# Designing a nanobody against an HTH cro/C1-type protein

The target is an HTH cro/C1-type domain-containing protein from Bacillaceae.

Target sequence: MSSKLTEFGRMTRKLRVEHDEYLKDMAGHLGVTPAYLSAVERGQRNAPYEWVGLLQIAYGLTHDVAERLKQALAESRAYAKLDISHLSAGDRRFMELIAERLQSFDEEER

Starting nanobody (VHH), numbered sequentially along the chain: QVQLQESGGGLVQPGGSLRLSCAASGSIGGVNLMGWYRQTPGNQRELVATISGNGRTLYADSLKGRFTISRENAENTVYLQMNSLKPEDTAIYYCKYSFLDPSDDLLFYWGQGTQVTVSS

Co-folded model of the target and the binder:
């Protein structure tokens, strides 16, 4: 019973049950693989915020449910993706160290 | 690398029709999603419609029935047929393409936008 689902993942699974859909169906709405969606639900990959809008349309979410889903996504422990290709080598290294420490810090805050 | 080329916007009278197109070039990998968004000044971009690689579509509720999204896979092109246009449809329309690259990273690109103006 111990699941590593994020709150976002719990909500998306509940939506699938309520609408008689499978993981592959929701992944199709989002334009990703079932594996990618499952990884997001377990907090292993990031999800763009646009997913809330896609899910809202696909499943007819009310404003209140969409806001709760948005909050749950915001609370997931995902890396910020930054375009650092134009930064100097020193600045890139610094941003990578910050990202690593933020990830480590989040895992220890249980 | 994917490049997006939009066309088909313009000025049209209320009740008229326009067909937007967006051609994606470059290598398009496995699962993908193409869509149209629109934006008015001072507001966030809003979803209009999406179509997946296997033809699954989604439409914003307020636009369903007037707009039709379609896709030509051989040319990596997505279309938006807009009928019965209203002044409130005036906006910049952007195409968006999403896919998983070979490393299973989710990537997406936006087009430059095409202006649609519905005015008498």
């Amino acid at each position: 019973m111990s699941s590593k689902l994020t709150e976002f993942g719990r909500m998306t699974r509940k939506l699938r049950v309520e609408h008689d859909e499978y993981l592959k169906d929701m992944a199709g709405h989002l334009g990703v693989t079932p594996a990618y969606l499952s990884a997001v639900e377990r907090g292993q990959r990031n999800a763009p915020y646009e997913w809330v809008g896609l899910l809202q349309i696909a499943y007819g979410l009310t404003h209140d449910v969409a806001e709760r889903l948005k909050q749950a996504l915001a609370e997931s422990r995902a890396y910020a993706k930054l375009d650092i290709s134009h930064l100097s080598a020193g600045d890139r290294r610094f941003m990578e160290l910050i990202a690593e420490r933020l990830q480590s810090f989040d895992e220890e805050e249980r | 690398q994917v490049q997006l080329q939009e066309s088909g916007g313009g000025l049209v009278q209320p009740g008229g029709s326009l067909r937007l197109s967006c051609a994606a070039s470059g290598s398009i990998g496995g699962v993908n999603l193409m869509g149209w968004y629109r934006q008015t000044p001072g507001n966030q971009r809003e979803l209009v419609a999406t179509i997946s690689g296997n033809g699954r579509t989604l439409y914003a509720d307020s636009l369903k029935g007037r707009f039709t999204i379609s896709r030509e896979n051989a040319e990596n092109t997505v279309y938006l047929q807009m009928n019965s246009l209203k002044p409130e449809d005036t906006a910049i329309y952007y195409c968006k393409y999403s896919f998983l690259d070979p490393s299973d990273d989710l990537l997406f690109y936006w087009g430059q936008g095409t202006q649609v103006t519905v005015s008498s």

All structures and binding outcomes here are computational predictions, not measurements.

1. Introduced into the starting sequence, R56Q/D105G produces a large loss in predicted binding. R56 in the binder's CDR2 forms a salt bridge with target D25, and D105 in CDR3 forms another with target R45. The variant cannot be placed reliably on the target. Removing both charges at once may be responsible, though we cannot apportion the loss.

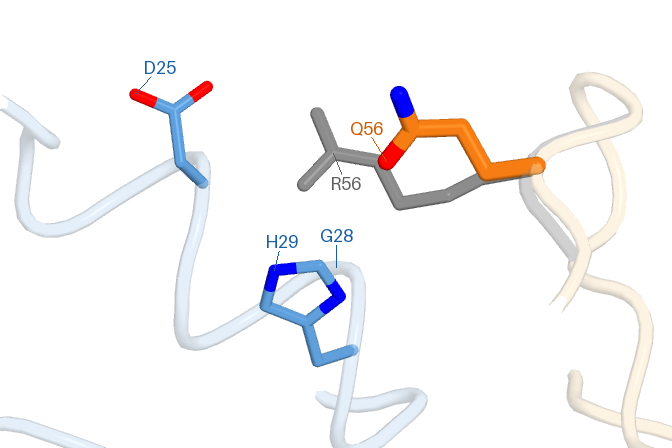
R56Q laid onto the parent pose near target D25, G28 and H29, with the old side chain gray, the new one orange and target residues blue. Throughout, dashed lines are the polar contacts of just the one model drawn; the discussion ignores those that don't recur across predictions.

2. It seems from the prediction that T50L/L58F binds much less strongly than the parent sequence. Both positions are in CDR2, where T50 rests against target L54, and L58 against target H29 and A58. No dependable binding mode emerges. The replacements are hydrophobic but bulkier, so I suspect they crowd this helical surface.

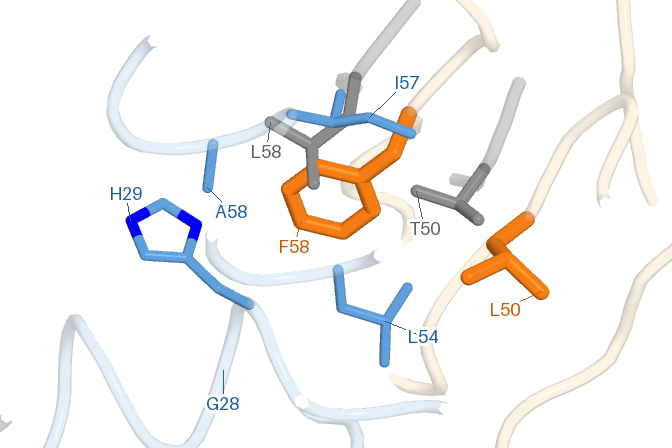
T50L and L58F with target G28, H29, L54, I57 and A58.

3. The V31L/T50D/S52T/D104E design, set against the parent sequence, is predicted to be a far weaker binder. V31 in CDR1 normally lies against target G31 and V32, S52 grazes target G28, and the backbone of D104 hydrogen-bonds to target R45. The variant's placement is uncertain. Putting a carboxylate at 50, beside hydrophobic target L54, looks unfavorable, but it is only one of four edits.

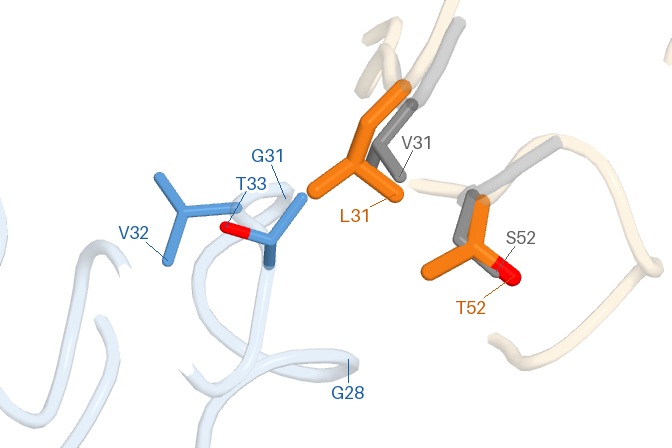
V31L and S52T laid onto the parent pose, with target G28, G31, V32 and T33.

4. Taken together, D105E/L106G appears to strongly disfavor binding in the model, which finds no convincing complex. Glutamate retains the charge that pairs with target R45, at a longer reach. Glycine removes the CDR3 leucine nestled among target V32, Y36 and P48, which is plausibly the greater cost.

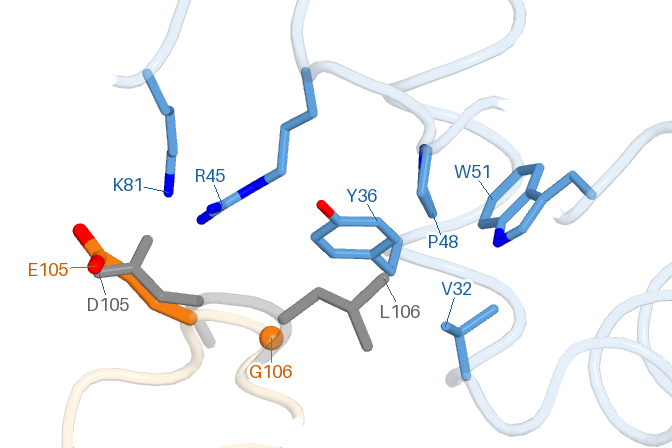
D105E and L106G laid onto the parent pose, with target V32, Y36, R45, P48 and W51.

5. The Y59L/L106M design is predicted to bind less tightly than the parent sequence. Binder position 59 only brushes target I57 with either side chain. M106 keeps the leucine's partners, target V32, Y36 and P48, and also reaches target W51. The contacts therefore do not explain the loss, although methionine's flexibility could carry a cost.

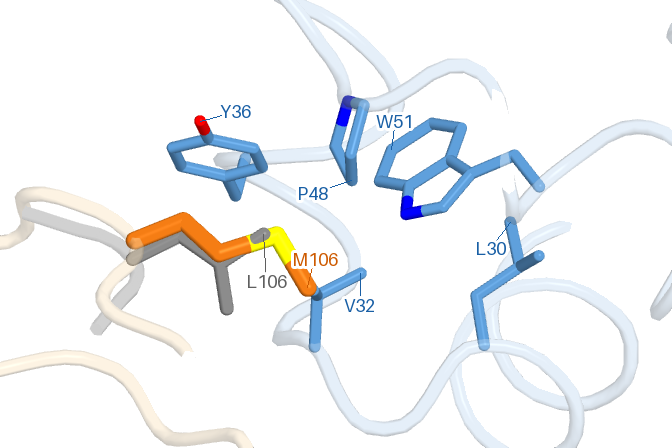
L106M with target L30, V32, Y36, P48 and W51.

6. G30S/D104N produces a gain in predicted binding, and this design becomes the parent sequence. CDR1 position 30 has no persistent contact before or after, and N104 keeps the backbone hydrogen bond to target R45, so the aspartate's charge is evidently dispensable. No new contact at either position accounts for the gain; an effect on loop conformation is possible.

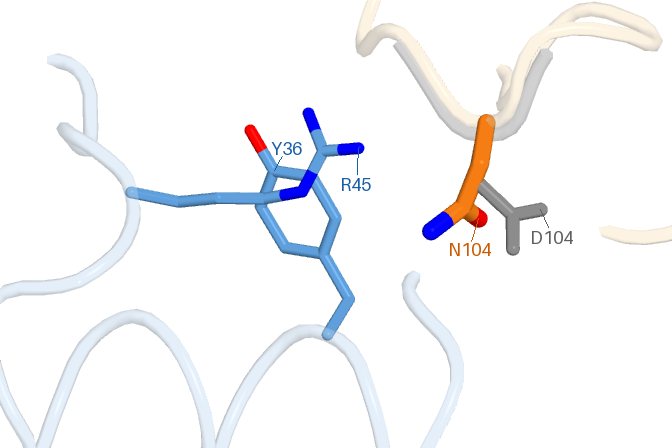
D104N with target Y36 and R45.

7. It seems that L33S/R56Y/L58R/S103R binds far less strongly than the parent sequence, with no trustworthy complex predicted. Binder L33, which touches target G31 and L54, becomes small and polar, and L58 becomes charged. The bridge from R56 to target D25 is forfeited, and position 103 acquires a positive charge near target R45. Any of these could contribute.

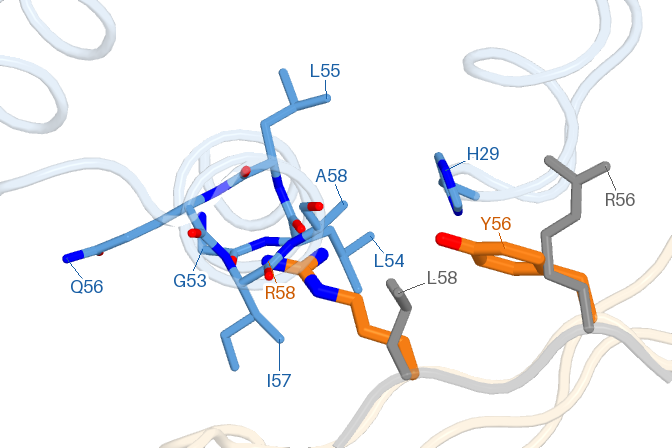
R56Y and L58R laid onto the parent pose, with target H29, L54, I57 and A58.

8. Set against the parent sequence, N32F/Y59G/N104E/F108H is a weaker predicted binder. Binder positions 32 and 59 remain marginal to target G31 and I57, and E104 preserves the backbone bond to target R45. The visible change is in CDR3, where H108 loses the contact F108 made with target P48, though that need not be the cause.

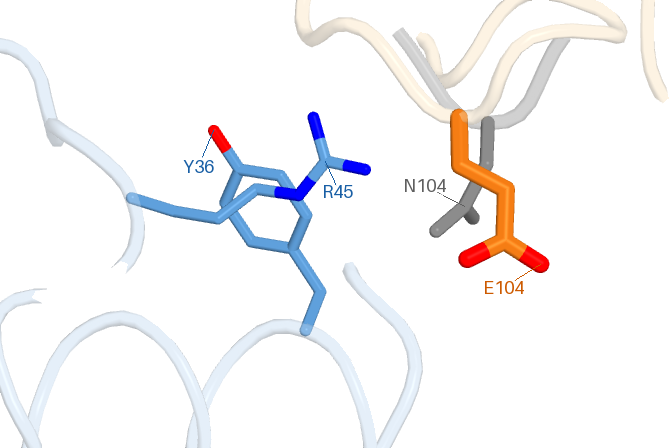
N104E with target Y36 and R45.

9. The pair G29S/R56I appears to disfavor binding in the prediction. CDR1 position 29 stays off the target. I56 lies against target G28, giving up the arginine's salt bridge and backbone hydrogen bond with target D25 and its contact with target H29. Those losses might matter, but so might replacing a flexible loop glycine.

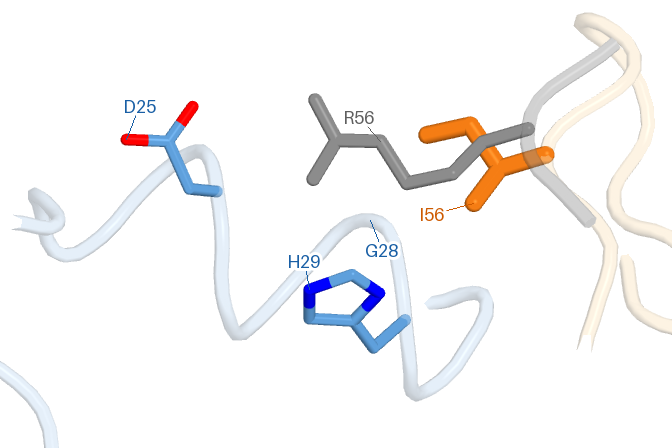
R56I with target D25, G28 and H29.

10. The G53S/Y59L design is predicted to bind more tightly than the parent sequence, and both CDR2 edits are carried forward. Position 53 makes no lasting contact, and 59 still just skims target I57, so these contacts offer no explanation. Y59L also occurs in the less favorable design 5, a reminder that its companions and background matter.

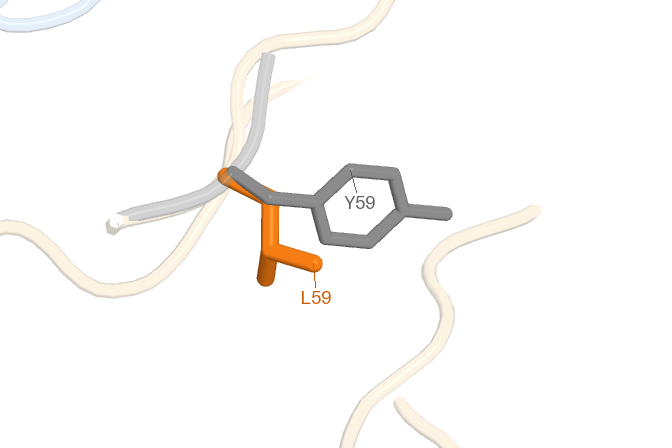
Y59L, with no target residue close enough to be drawn.

11. Introduced into the parent sequence, V31L/T50I/N54D/R56D produces a large predicted loss, and the binding mode becomes unclear. Larger side chains replace V31, now against target V32 and T33, and T50, against target L54. Binder N54, near target G28, turns acidic, as does R56, the partner of target D25. Repulsion from D25 and crowding are both plausible.

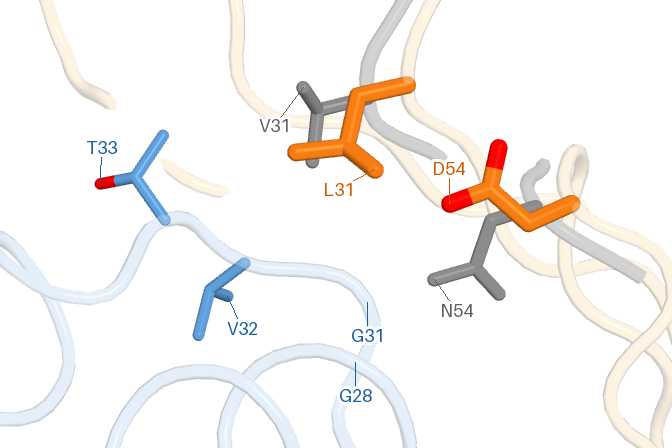
V31L and N54D with target G28, G31, V32 and T33.

12. It seems from the model that I28T/R56I binds about as strongly as the parent sequence, which is retained. CDR1 position 28 remains outside the interface. I56 again sacrifices the bridge to target D25, but now meets both G28 and H29 of the target. I infer that nonpolar contact with this helix can stand in for the charge pair.

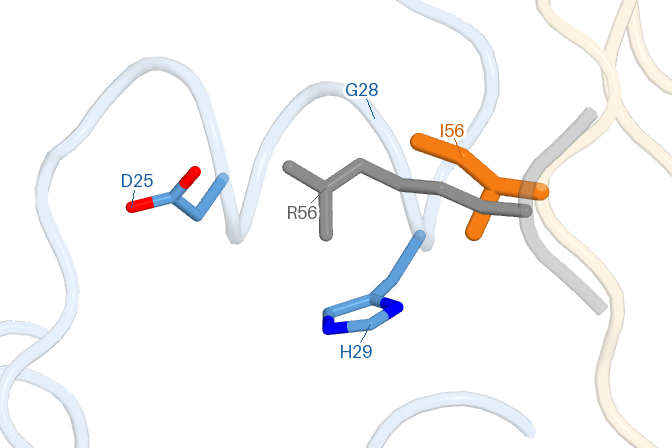
R56I with target D25, G28 and H29.

13. The N54G/R56I/D105N/F108G design is a stronger predicted binder than the parent sequence, and replaces it. I56 again covers target G28 and H29, while G54 drops a faint contact with target G28. N105 exchanges the salt bridge to target R45 for a hydrogen bond. G108 gives up target P48, and framework W110 gains contact with target E50. Removing the phenylalanine may let the binder settle differently, but no edit can be credited alone.

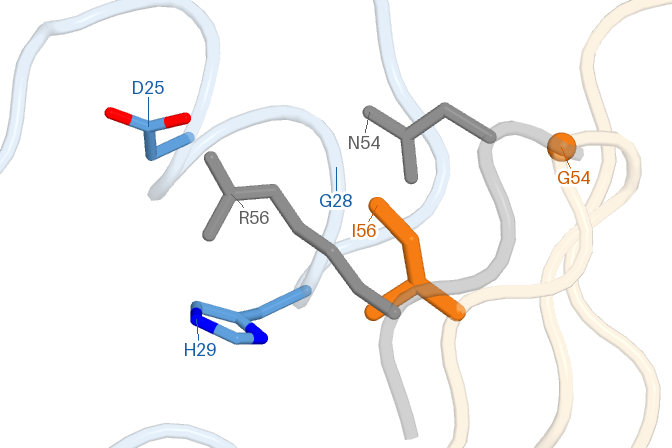
N54G and R56I with target D25, G28 and H29.

14. Together, L58P/G108T appears to disfavor binding strongly in the prediction. P58 keeps target I57 and A58 but loses target H29 and L54, while T108 finds no stable partner. Elsewhere, binder I56 leaves target G28, K96 loses its salt bridge to target E50, and N105 its bond to target R45. Such scattered losses suggest a shift of the whole interface, perhaps because proline distorts the CDR2 strand.

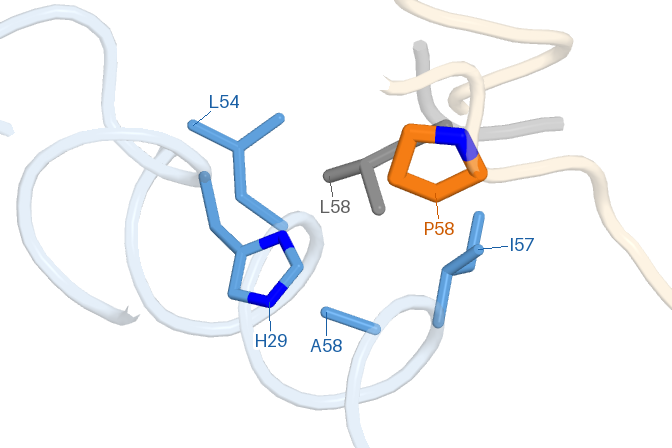
L58P with target H29, L54, I57 and A58.

15. The K96A/L100I/N104W/L106I design is predicted to bind far less tightly than the parent sequence, and has no well-defined position on the target. These CDR3 edits remove the charge facing target E50 and add bulk near target R45. They also put beta-branched side chains at 100, against target V32, T33 and Y36, and at 106, against target V32, Y36, P48 and W51. Shape may matter here as much as hydrophobicity, but the effects are confounded.

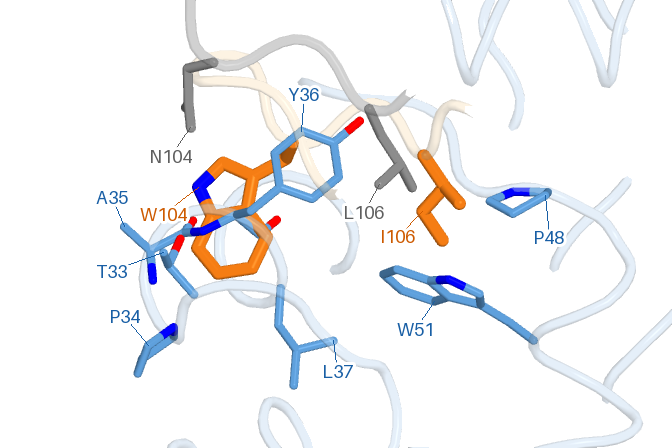
N104W and L106I laid onto the parent pose, with target T33, Y36, P48 and W51.

16. N32P/L59F/S103V/G108R produces a loss in predicted binding relative to the parent sequence. R108 reaches target P48 and forms a salt bridge with target E50, and binder V31 gains target G31. However, binder I56, L58 and L106 lose target G28, L54 and W51 respectively. P32 slips away from target G31, while binder positions 59 and 103 stay peripheral. The new charge pair apparently fails to offset the poorer fit elsewhere.

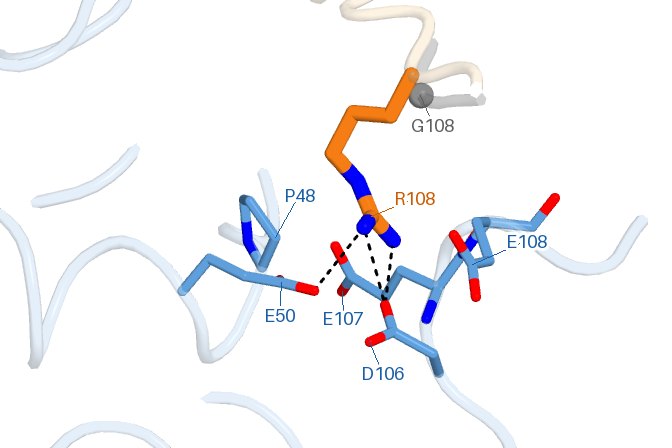
G108R with target P48 and E50.

17. It seems that S52K/L58F/D101Y/G108E binds much less strongly than the parent sequence, and the prediction settles on no credible complex. Lysine adds length and charge near target G28, and phenylalanine enlarges the leucine fitted against target H29, L54, I57 and A58. Binder positions 101 and 108 had no sustained contacts, although E108 could be repelled by target E50. L58F is shared with design 2, which makes it a suspect without isolating it.

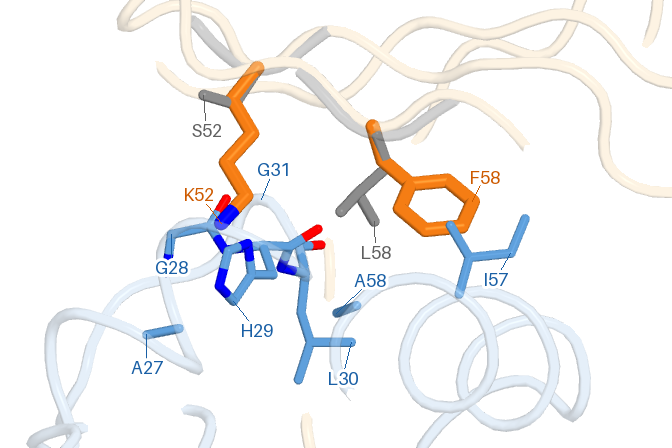
S52K and L58F laid onto the parent pose, with target G28, H29, I57 and A58.

The best overall is design 13, carrying G30S/G53S/N54G/R56I/Y59L/D104N/D105N/F108G. Its interface is modelled with confidence, and its predicted binding is far better than that of the starting sequence.

Final sequence: QVQLQESGGGLVQPGGSLRLSCAASGSIGSVNLMGWYRQTPGNQRELVATISSGGITLLADSLKGRFTISRENAENTVYLQMNSLKPEDTAIYYCKYSFLDPSNNLLGYWGQGTQVTVSS

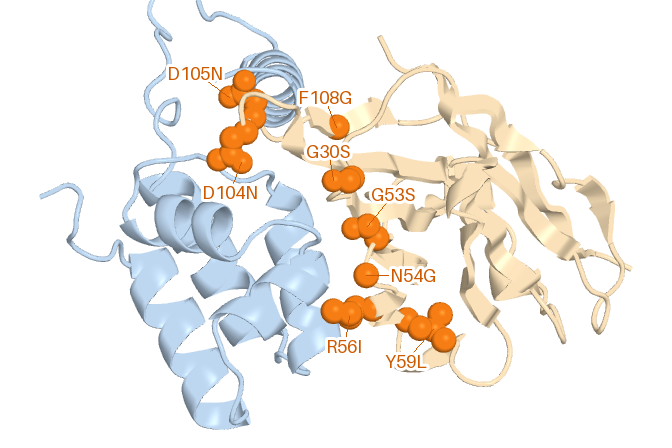
The final complex, with the target pale blue, the binder pale orange and side chains that differ from the start as orange spheres.

The predictions favor a binder that covers two largely nonpolar areas with closely fitting aliphatic side chains. On the target's helical surface around G28, H29, L54, I57 and A58, these are binder L33, L47, I56 and L58, alongside a compact T50. Around target V32, T33, Y36, P48 and W51, they are binder V31, L100 and L106.

The favored polar contacts are binder K96 paired with target E50, flanked by framework Y37 and W110, and hydrogen bonds to target R45 from N105 and the backbone of residue 104. Neutral asparagines suffice at 104 and 105, and the salt bridge to target D25 is dispensable. Glycine is the best-supported choice at binder 108, though it makes no contact.

The predictions argue against enlarging binder V31 or T50, replacing L58 or L106, and putting acidic side chains near target D25, L54 or E50. Every design combines several edits, so these are preferences inferred from combinations, and an added contact is no guarantee of better predicted binding.